Interviewer: What makes this site a hard chemical problem?

Designer: It asks for two things at once. A greasy patch of aromatic, aliphatic and proline side chains wants water-shedding partners, while the acids and arginines around it want polar or charged ones. A binder has to serve both without burying a charge unpaired.

Interviewer: The target is a cupin domain-containing protein from Bacteroidota, possibly one domain of it. Cupins are known for their small beta-barrel fold. The binder is an antibody Fv, numbered sequentially along each chain, with H: for heavy and L: for light.
Target sequence: MNVFHQLESTPEKEIFGGWFGRMIHGENMTISYFRAKAGSILPRHSHPHEQISTVLEGELELTIGEETRICRLGDVAVIPSNVEHQARALTDVRVMDVFAPVREDYR
Starting binder, heavy then light chain: VH: EVQLQQSGPELVKPGASVKISCKTSGYIFTKYIMYWVKQSLGKSLEWIGGNLIALGGTTYKQFFKGKATLTVDKSSSTAYMELRSLTSEDSAVYYCARSGYREPLVLRFWGQGTSVTVSS VL: DIVMTQSQKFMSTSVGDRVSVTCKSSQNVRNNVAWYQQKPGQSPKALIYSASTRFSGVPDHFTGSGSGTDFTLTISNVQSADLAEYFCQQAYDAPLTFGGGTKLEIK

In silico complex, binder last:
Amino acid sequence: MNVFHQLESTPEKEIFGGWFGRMIHGENMTISYFRAKAGSILPRHSHPHEQISTVLEGELELTIGEETRICRLGDVAVIPSNVEHQARALTDVRVMDVFAPVREDYR
Amino acid sequence: EVQLQQSGPELVKPGASVKISCKTSGYIFTKYIMYWVKQSLGKSLEWIGGNLIALGGTTYKQFFKGKATLTVDKSSSTAYMELRSLTSEDSAVYYCARSGYREPLVLRFWGQGTSVTVSS
Amino acid sequence: DIVMTQSQKFMSTSVGDRVSVTCKSSQNVRNNVAWYQQKPGQSPKALIYSASTRFSGVPDHFTGSGSGTDFTLTISNVQSADLAEYFCQQAYDAPLTFGGGTKLEIK
Repeated sequence: MNVFHQLESTPEKEIFGGWFGRMIHGENMTISYFRAKAGSILPRHSHPHEQISTVLEGELELTIGEETRICRLGDVAVIPSNVEHQARALTDVRVMDVFAPVREDYR
Repeated sequence: EVQLQQSGPELVKPGASVKISCKTSGYIFTKYIMYWVKQSLGKSLEWIGGNLIALGGTTYKQFFKGKATLTVDKSSSTAYMELRSLTSEDSAVYYCARSGYREPLVLRFWGQGTSVTVSS
Repeated sequence: DIVMTQSQKFMSTSVGDRVSVTCKSSQNVRNNVAWYQQKPGQSPKALIYSASTRFSGVPDHFTGSGSGTDFTLTISNVQSADLAEYFCQQAYDAPLTFGGGTKLEIK
């Protein structure tokens, strides 16, 4: 396992239309650095992975279950396993997501 | 050249299940959402739900939770919808529809439809 | 759920005329409305997204307008090939919802 990574040299891939991510995988966790242009939508969905999302740049409208908040730099959200969530980029955004367990589907 | 080819018509008895396939070509299967839509005779379009393939997740309209199950086979670029415990109320044409690229809540390309008839 | 209402179920027009199909949402959806055409015996075809933007290959005599709660699909210089049912759809939040449809008849 390569334990040291440089983010800017990690390949970026389009996970979903308009959402581009750089992924680092450990044994039990995945960290993803996403970017998207203003107006991009990550539609409502759920997955078994618990997710923690941290906004690094811009304004992200995040809905978790029935609660909606505009998240900005320094805002952190915990998305429990199997809870429906969606995201709407109000500006260009950069977001760091942590998943547990590892997102094998992102490899 | 985007193509969504659905499985053929189904005539089934009440209480049975049916699994409709939607085989795709002409695009990268995992980069989009596959939606499913019900259209009963003489009625409007009713959104069932979607499979956000790359995100490993699904979403359903509340009414269809427990009725419909959405799955995919990435190796064959094929989406499936299983409808269970069929009644006459489930008789309809069912469509698969792929999302737009930057318009993920718009149904850009549609399959030809699969007629499901539940006879008593 | 966001209710989309097309108050006219049927409209009659003549070749060469201009016709407007209206759609009203139960809440503000900004510009997040799509329009679909369904000809007899066929699957729906996407015409318009973001209220006013045509998809590639859609004839320019289809024009979308509106924002907020009131939306219009205008068909100018109606042709016999425009005989179809037209549906609006809000593309704002799941569950995605459609209007009841408007059948355009050519007399």

Designer: Everything said here about structure or binding comes from a prediction model; none of it has been measured in a laboratory.

Interviewer: The first variant puts proline in place of H:Ile33 and histidine in place of L:Asn32. What do the old residues do?

Designer: H:Ile33, in CDR-H1, packs against target Phe16 and Pro43. L:Asn32, in CDR-L1, only grazes target Arg88. The variant ranks level with the starting design, which stays the current lead. Proline keeps Phe16 but loses Pro43, while the histidine gains a hydrogen bond to Arg88. One plausible reading is that the small loss and gain offset each other.

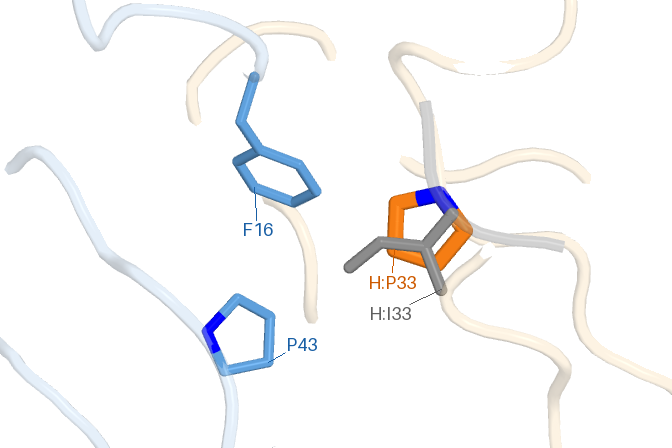
Proline in place of H:Ile33, near target Phe16 and Pro43; old side chain gray, new one orange, target residues blue. Dashes in these pictures mark polar contacts in a single prediction; only those that persist from model to model count as bonds in the text.

Interviewer: Next, asparagine in place of H:Gly56 and arginine in place of H:Tyr101?

Designer: H:Gly56, in CDR-H2, has only slight contact around target Arg103 and Asp105. H:Tyr101, in CDR-H3, hydrogen-bonds to target Glu14 and packs on it and Gly17. The pair is predicted to improve binding and becomes the current lead. Asparagine now hydrogen-bonds to Asp105, as a polar side chain can, but Arg101 finds no steady partner. The contacts don't show which replacement helps.

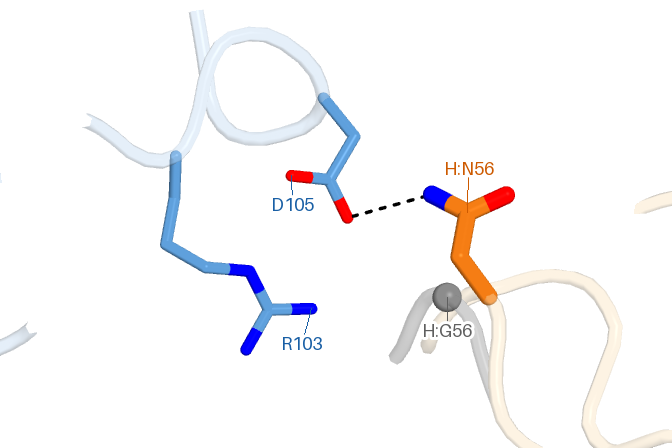
Asparagine in place of H:Gly56, near target Arg103 and Asp105.

Interviewer: Then phenylalanine in place of H:Ile33, with tyrosine in place of H:Leu52?

Designer: H:Ile33 sits on target Phe16 and Pro43; H:Leu52, in CDR-H2, packs on Pro43 and His45. This variant ranks far worse in silico, so the lead stands. The model no longer settles on a placement, leaving no new contacts to read. Two larger rings may be too bulky for this patch, though the pair can't be separated.

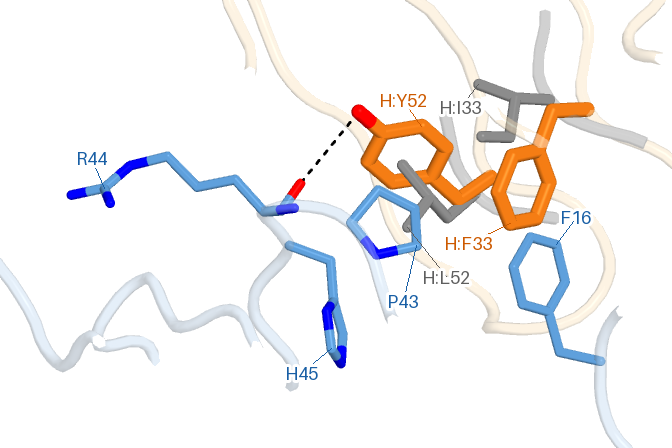
Phenylalanine in place of H:Ile33 and tyrosine in place of H:Leu52, near target Phe16, Pro43, Arg44 and His45.

Interviewer: What about asparagine in place of H:Leu55, tryptophan in place of L:Tyr92 and valine in place of L:Ala94?

Designer: H:Leu55, in CDR-H2, packs on target Leu42 and His45, and its backbone hydrogen-bonds to Arg103. In CDR-L3, L:Tyr92 packs on Arg88 and bonds to it through its backbone, while L:Ala94 packs on Arg44. The trio is predicted to impair binding severely, and the lead is unchanged. Again the modelled complex is too uncertain to interpret. Asparagine is a poor match for a greasy contact, but any of the three could be responsible.

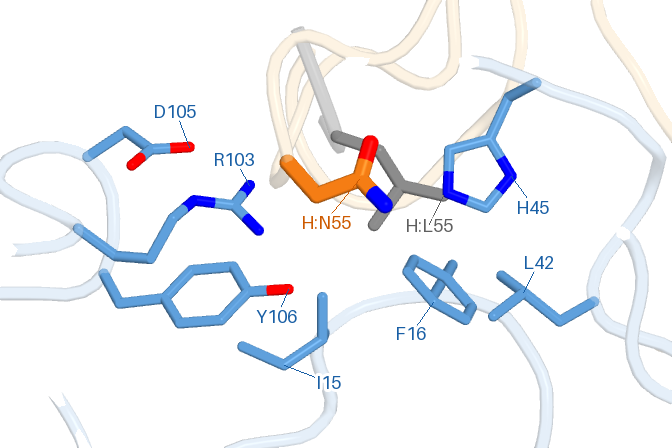
Asparagine in place of H:Leu55, near target Ile15, Phe16, Leu42, His45, Arg103, Asp105 and Tyr106.

Interviewer: Now tyrosine in place of H:Leu55 and histidine in place of H:Asn56?

Designer: The leucine packs on target Leu42 and His45; the asparagine bonds to and packs on Asp105. The variant underperforms by a wide margin in silico and is dropped. Yet tyrosine keeps the leucine's contacts and adds Ile15, and histidine keeps both contacts with Asp105. The contacts don't explain the fall.

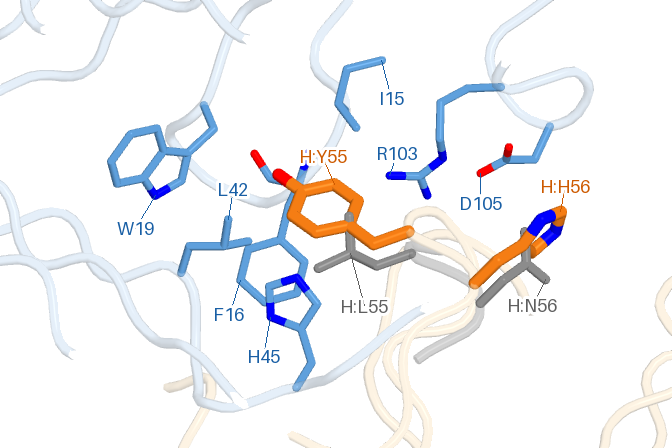
Tyrosine in place of H:Leu55 and histidine in place of H:Asn56, near target Ile15, Phe16, Trp19, Leu42, His45, Arg103 and Asp105.

Interviewer: On the light chain, glutamine in place of L:Arg30 and asparagine in place of L:Asp93?

Designer: L:Arg30, in CDR-L1, has no steady contact. L:Asp93, in CDR-L3, hydrogen-bonds to target Gln86 and forms a salt bridge with Arg88. This variant outperforms the lead in silico and replaces it. Gln30 still touches nothing steadily, while Asn93 hydrogen-bonds to both Gln86 and Arg88. A neutral amide may suit this polar pair, although giving up a salt bridge is not an obvious gain.

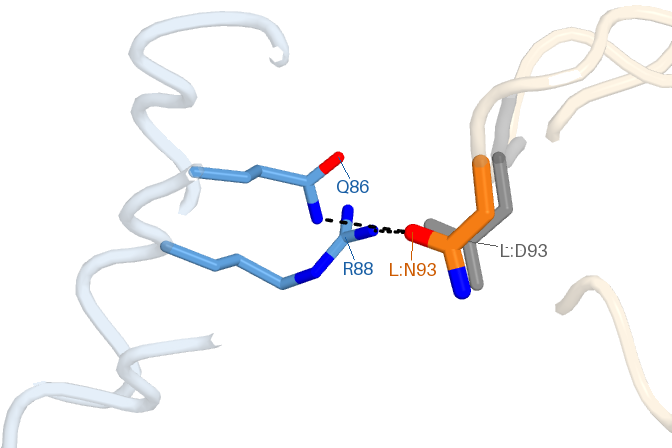
Asparagine in place of L:Asp93, near target Gln86 and Arg88.

Interviewer: Asparagine in place of H:Leu52, with aspartate in place of H:Leu55?

Designer: Both leucines pack on target His45, the first also on Pro43 and the second on Leu42. The variant ranks far worse, and the lead remains. No reliable placement emerges. Swapping two greasy side chains for a polar and a charged one probably strips the patch of its matching surface.

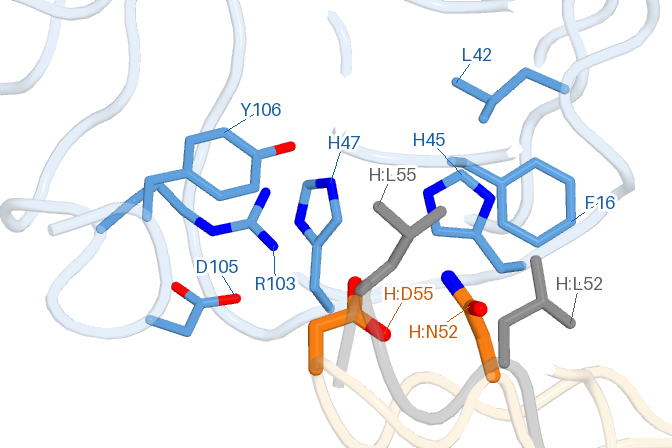
Asparagine in place of H:Leu52 and aspartate in place of H:Leu55, laid onto the earlier design's pose, near target Phe16, Leu42, His45, His47, Arg103, Asp105 and Tyr106.

Interviewer: Aspartate in place of L:Asn93 and threonine in place of L:Ala94?

Designer: L:Asn93 hydrogen-bonds to target Gln86 and Arg88, and L:Ala94 packs on Arg44. Predicted binding suffers heavily, so the lead is kept. Asp93 now merely brushes Gln86, and Thr94 has only light contact with Arg44 and Gln86. Two backbone hydrogen bonds from the heavy chain also vanish. Lost contacts fit the drop, but don't assign it to either replacement.

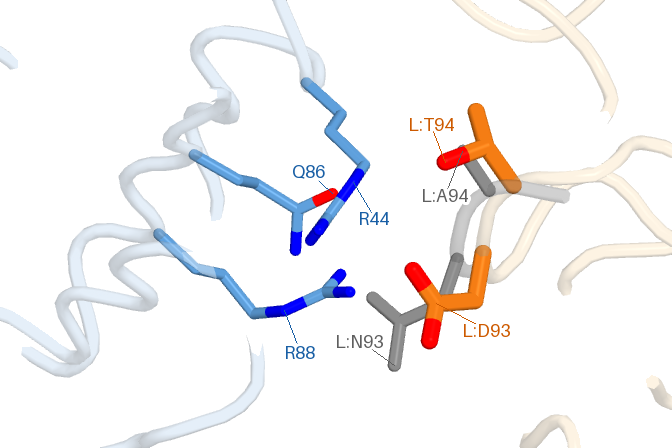
Aspartate in place of L:Asn93 and threonine in place of L:Ala94, near target Arg44, Gln86 and Arg88.

Interviewer: Asparagine in place of H:Pro104 and leucine in place of L:Tyr92?

Designer: H:Pro104, in CDR-H3, packs on target Phe16 and Pro43; L:Tyr92 packs on Arg88 and bonds to it through its backbone. The variant ranks far below the lead, which holds. The whole pose shifts. Asn104 hydrogen-bonds to the backbone of Arg44 instead of packing on the patch, while Leu92 keeps its predecessor's contacts. Losing a greasy contact at 104 may contribute.

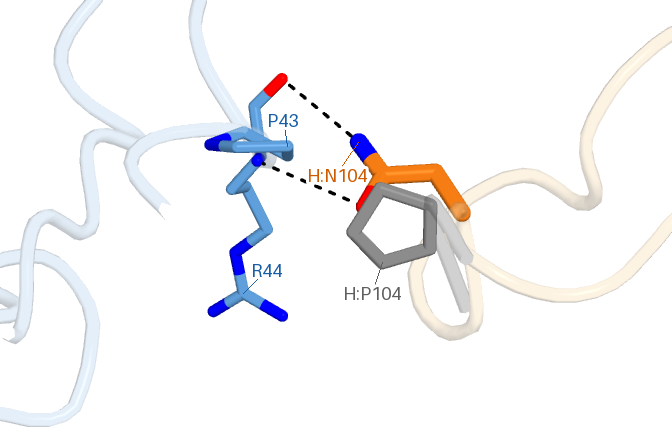
Asparagine in place of H:Pro104, with the old binder laid onto the new pose, near target Pro43 and Arg44.

Interviewer: Phenylalanine in place of H:Leu52 and leucine in place of L:Asn93?

Designer: H:Leu52 packs on target Pro43 and His45; L:Asn93 hydrogen-bonds to Gln86 and Arg88. In silico this one falls far behind, and the lead stays. Phe52 actually gains contact with Phe16 and Leu42. Leu93 packs on Thr63 and Gln86 but cannot hydrogen-bond through its side chain, a likely cost beside polar residues.

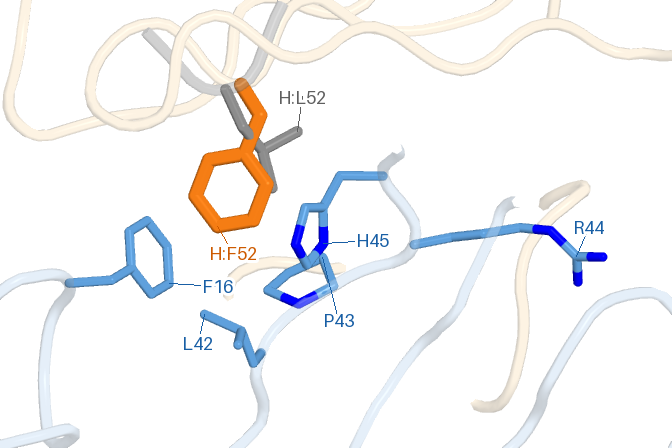
Phenylalanine in place of H:Leu52, near target Phe16, Leu42, Pro43, Arg44 and His45.

Interviewer: Arginine in place of H:Asn56 and glutamate in place of H:Thr59?

Designer: H:Asn56 bonds to and packs on target Asp105. H:Thr59, in CDR-H2, packs on Arg44 and hydrogen-bonds to Glu84. The pair is predicted to impair binding strongly and goes no further. Arg56 still packs on Asp105 but loses the hydrogen bond. Glu59 forms a salt bridge with Arg44, yet sits close to Glu84, where like charges should repel.

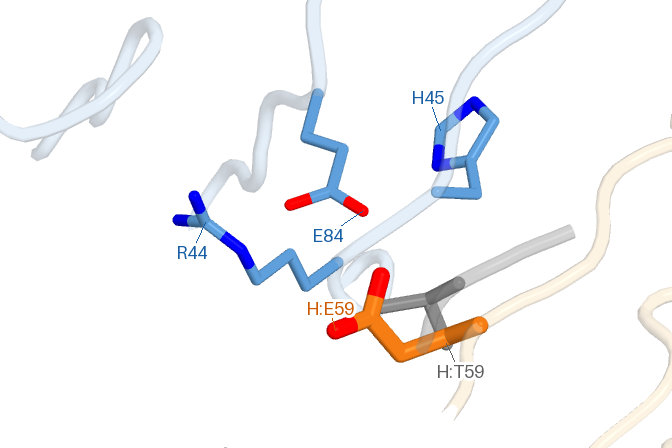
Glutamate in place of H:Thr59, near target Arg44, His45 and Glu84.

Interviewer: Glycine in place of H:Asn56, with isoleucine in place of L:Val29?

Designer: The asparagine has its hydrogen bond and packing on target Asp105; L:Val29, in CDR-L1, has no steady contact. The variant comes out about even, so the lead is retained. Gly56 makes only faint contact, and Ile29 none that lasts. The Asp105 hydrogen bond may therefore be worth little by itself, unless isoleucine hides a cost.

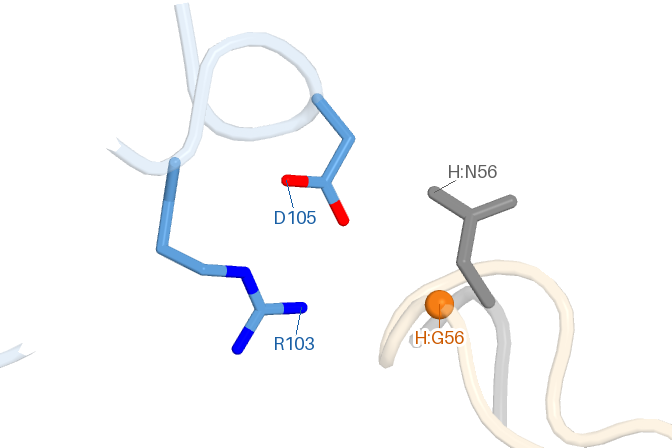
Glycine in place of H:Asn56, near target Arg103 and Asp105.

Interviewer: Lysine in place of H:Leu52 and tyrosine in place of H:Asn56?

Designer: H:Leu52 rests on target Pro43 and His45, H:Asn56 on Asp105. This variant ranks far worse and leaves the lead in place. The pose shifts: Lys52 bonds to the backbone of Arg44 but loses Pro43, while Tyr56 adds His47 and His49 and keeps Asp105. A charged side chain is a plausible mismatch for the greasy spot at 52.

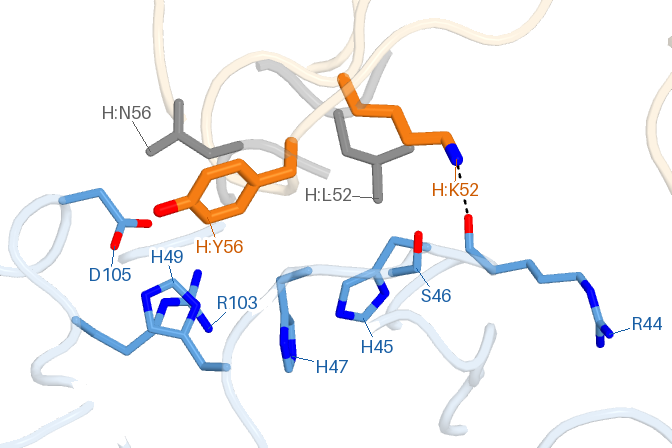
Lysine in place of H:Leu52 and tyrosine in place of H:Asn56, near target Arg44, His45, Ser46, His47, His49, Arg103 and Asp105.

Interviewer: Three together: isoleucine in place of H:Leu55, tyrosine in place of H:Arg101 and glutamate in place of H:Arg108?

Designer: H:Leu55 packs on target Leu42 and His45; neither arginine, both in CDR-H3, has a steady contact. The trio is predicted to improve binding and becomes the current lead. Ile55 keeps those contacts and adds Tyr106. Tyr101 again bonds to Glu14 and packs on it and Gly17, while H:Arg102 gains a salt bridge with Glu14. Glu108 touches nothing steadily. More contact fits the gain, but the credit is shared.

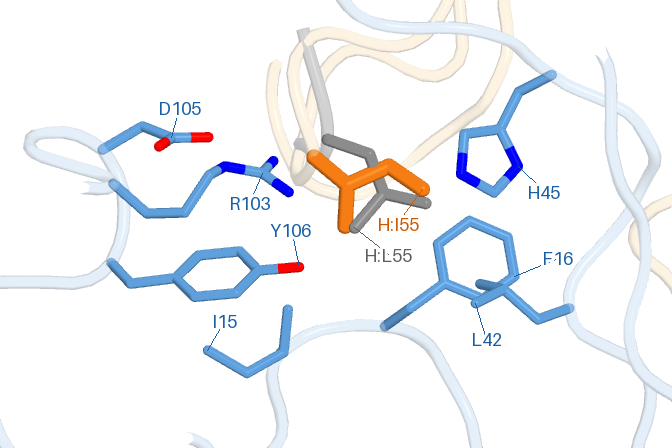
Isoleucine in place of H:Leu55, near target Ile15, Phe16, Leu42, His45, Arg103, Asp105 and Tyr106.

Interviewer: Serine in place of H:Ile55 and phenylalanine in place of H:Leu105?

Designer: H:Ile55 packs on target Leu42, His45 and Tyr106; H:Leu105, in CDR-H3, packs on Pro43. Predicted binding drops sharply, and the lead survives. Ser55 retains only its backbone bond to Arg103, while Phe105 adds Ile41. Serine is probably too small and polar to replace the isoleucine's packing.

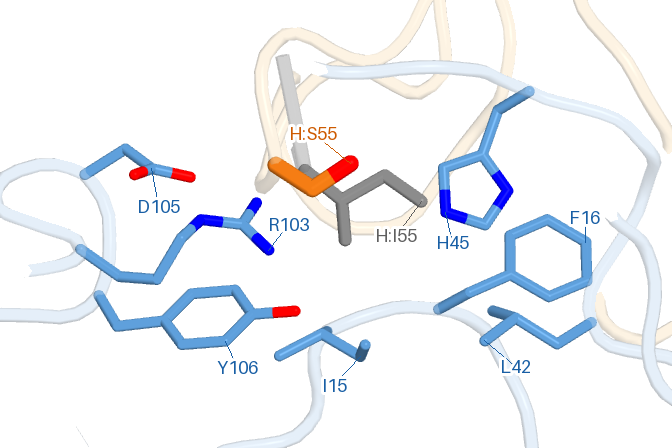
Serine in place of H:Ile55, near target Ile15, Phe16, Leu42, His45, Arg103, Asp105 and Tyr106.

Interviewer: Valine in place of H:Thr58 and serine in place of L:Asn93?

Designer: H:Thr58, in CDR-H2, uses its backbone to bond to target Ser46; L:Asn93 hydrogen-bonds to Gln86 and Arg88. The variant ranks worse, and the lead is unchanged. Val58 preserves the backbone bonds, but Ser93 has no steady contact. The visible loss is at L:93, perhaps because serine is shorter.

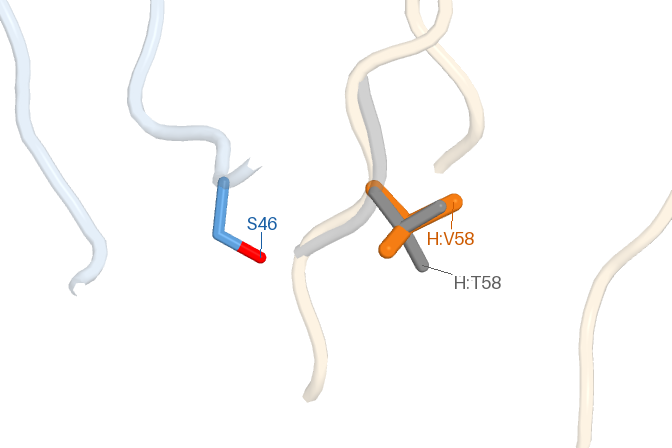
Valine in place of H:Thr58, near target Ser46.

Interviewer: Phenylalanine in place of H:Ala54 and glutamine in place of L:Tyr92?

Designer: H:Ala54, in CDR-H2, has slight contact with target Ile15 and Asp105; L:Tyr92 packs on Arg88 and bonds through its backbone. The pair underperforms in silico, so it is set aside. Phe54 packs on Ile15 and Tyr106, but H:Ile55 loses Leu42 and H:Arg102 its salt bridge with Glu14. Gln92 keeps only the backbone bond, having no ring to pack with.

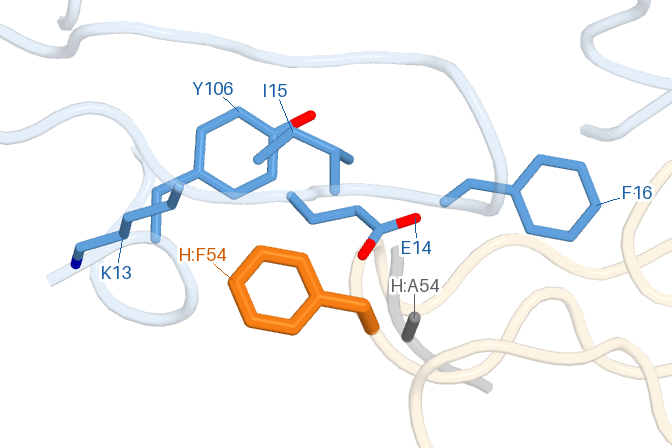
Phenylalanine in place of H:Ala54, near target Lys13, Glu14, Ile15, Phe16 and Tyr106.

Interviewer: And phenylalanine in place of H:Leu52 with tyrosine in place of H:Thr59?

Designer: H:Leu52 packs on target Pro43 and His45; H:Thr59 hydrogen-bonds to Glu84. The variant ranks far worse, and the lead stands. Phe52 reaches Phe16 and Leu42 as well, and Tyr59 packs on Arg44 and Glu84. But H:Ile55 loses Leu42, and H:Tyr60 its backbone bond to Glu84. The larger rings may crowd their neighbors.

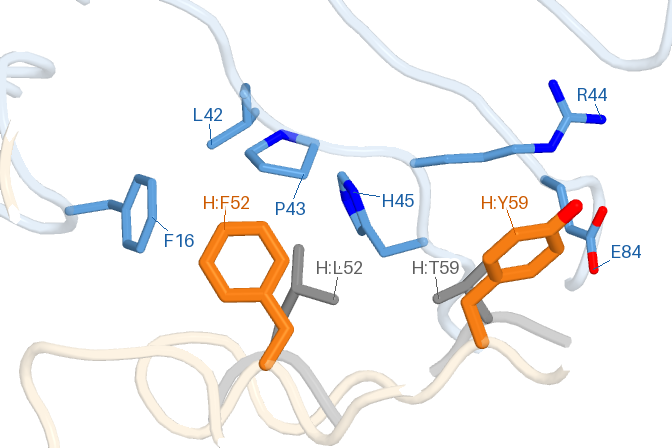
Phenylalanine in place of H:Leu52 and tyrosine in place of H:Thr59, near target Phe16, Leu42, Pro43, Arg44, His45 and Glu84.

Interviewer: Which design finishes on top?

Designer: The lead carrying Ile55, Tyr101 and Glu108 on the heavy chain. It also keeps H:Asn56, L:Gln30 and L:Asn93, and it ranks far better than the start in silico.
Final binder, heavy then light chain: VH: EVQLQQSGPELVKPGASVKISCKTSGYIFTKYIMYWVKQSLGKSLEWIGGNLIAINGTTYKQFFKGKATLTVDKSSSTAYMELRSLTSEDSAVYYCARSGYREPLVLEFWGQGTSVTVSS VL: DIVMTQSQKFMSTSVGDRVSVTCKSSQNVQNNVAWYQQKPGQSPKALIYSASTRFSGVPDHFTGSGSGTDFTLTISNVQSADLAEYFCQQAYNAPLTFGGGTKLEIK

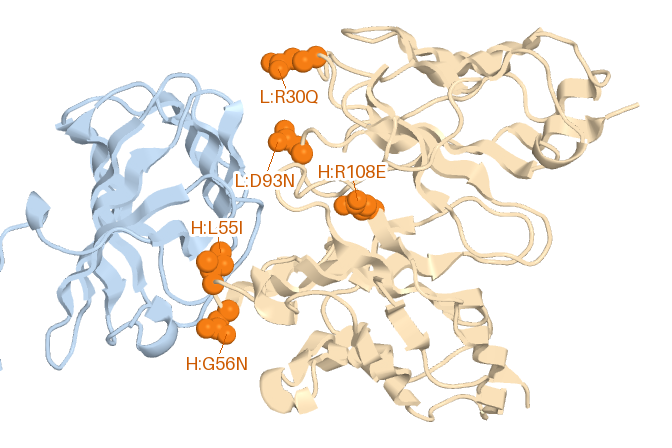
The whole final complex, target pale blue and binder pale orange, with side chains that differ from the start as orange spheres.

Interviewer: So what does this target want from a binder?

Designer: The predictions favor a compact, greasy heavy-chain core: H:Ile33, H:Leu52, H:Pro104 and H:Leu105 around target Phe16 and Pro43, with H:Ile55 on Leu42, His45 and Tyr106. At 52, every polar, charged or aromatic replacement sits in a variant that ranks far worse. At 55, the same holds for asparagine, aspartate, serine and tyrosine; only isoleucine appears in an improved one. Each came with partners, so these are strong hints, not proof.

Around that core, the predictions favor polar matches. H:Tyr101 and H:Arg102 suit Glu14, though an earlier gain came with arginine at 101. H:Thr59 suits Glu84, where an added acid is a risk. On the light chain, asparagine at 93 looks best for Gln86 and Arg88: aspartate, leucine and serine all sit in weaker-ranked variants. Keeping L:Tyr92 on Arg88 and the small L:Ala94 on Arg44 also seems prudent. H:56 is less clear, since glycine there ranks about level with asparagine.

What to avoid is polarity or charge in the greasy core, and extra bulk even where it adds contacts. Several variants touch more of the target and still rank far worse, so contact alone is a poor guide.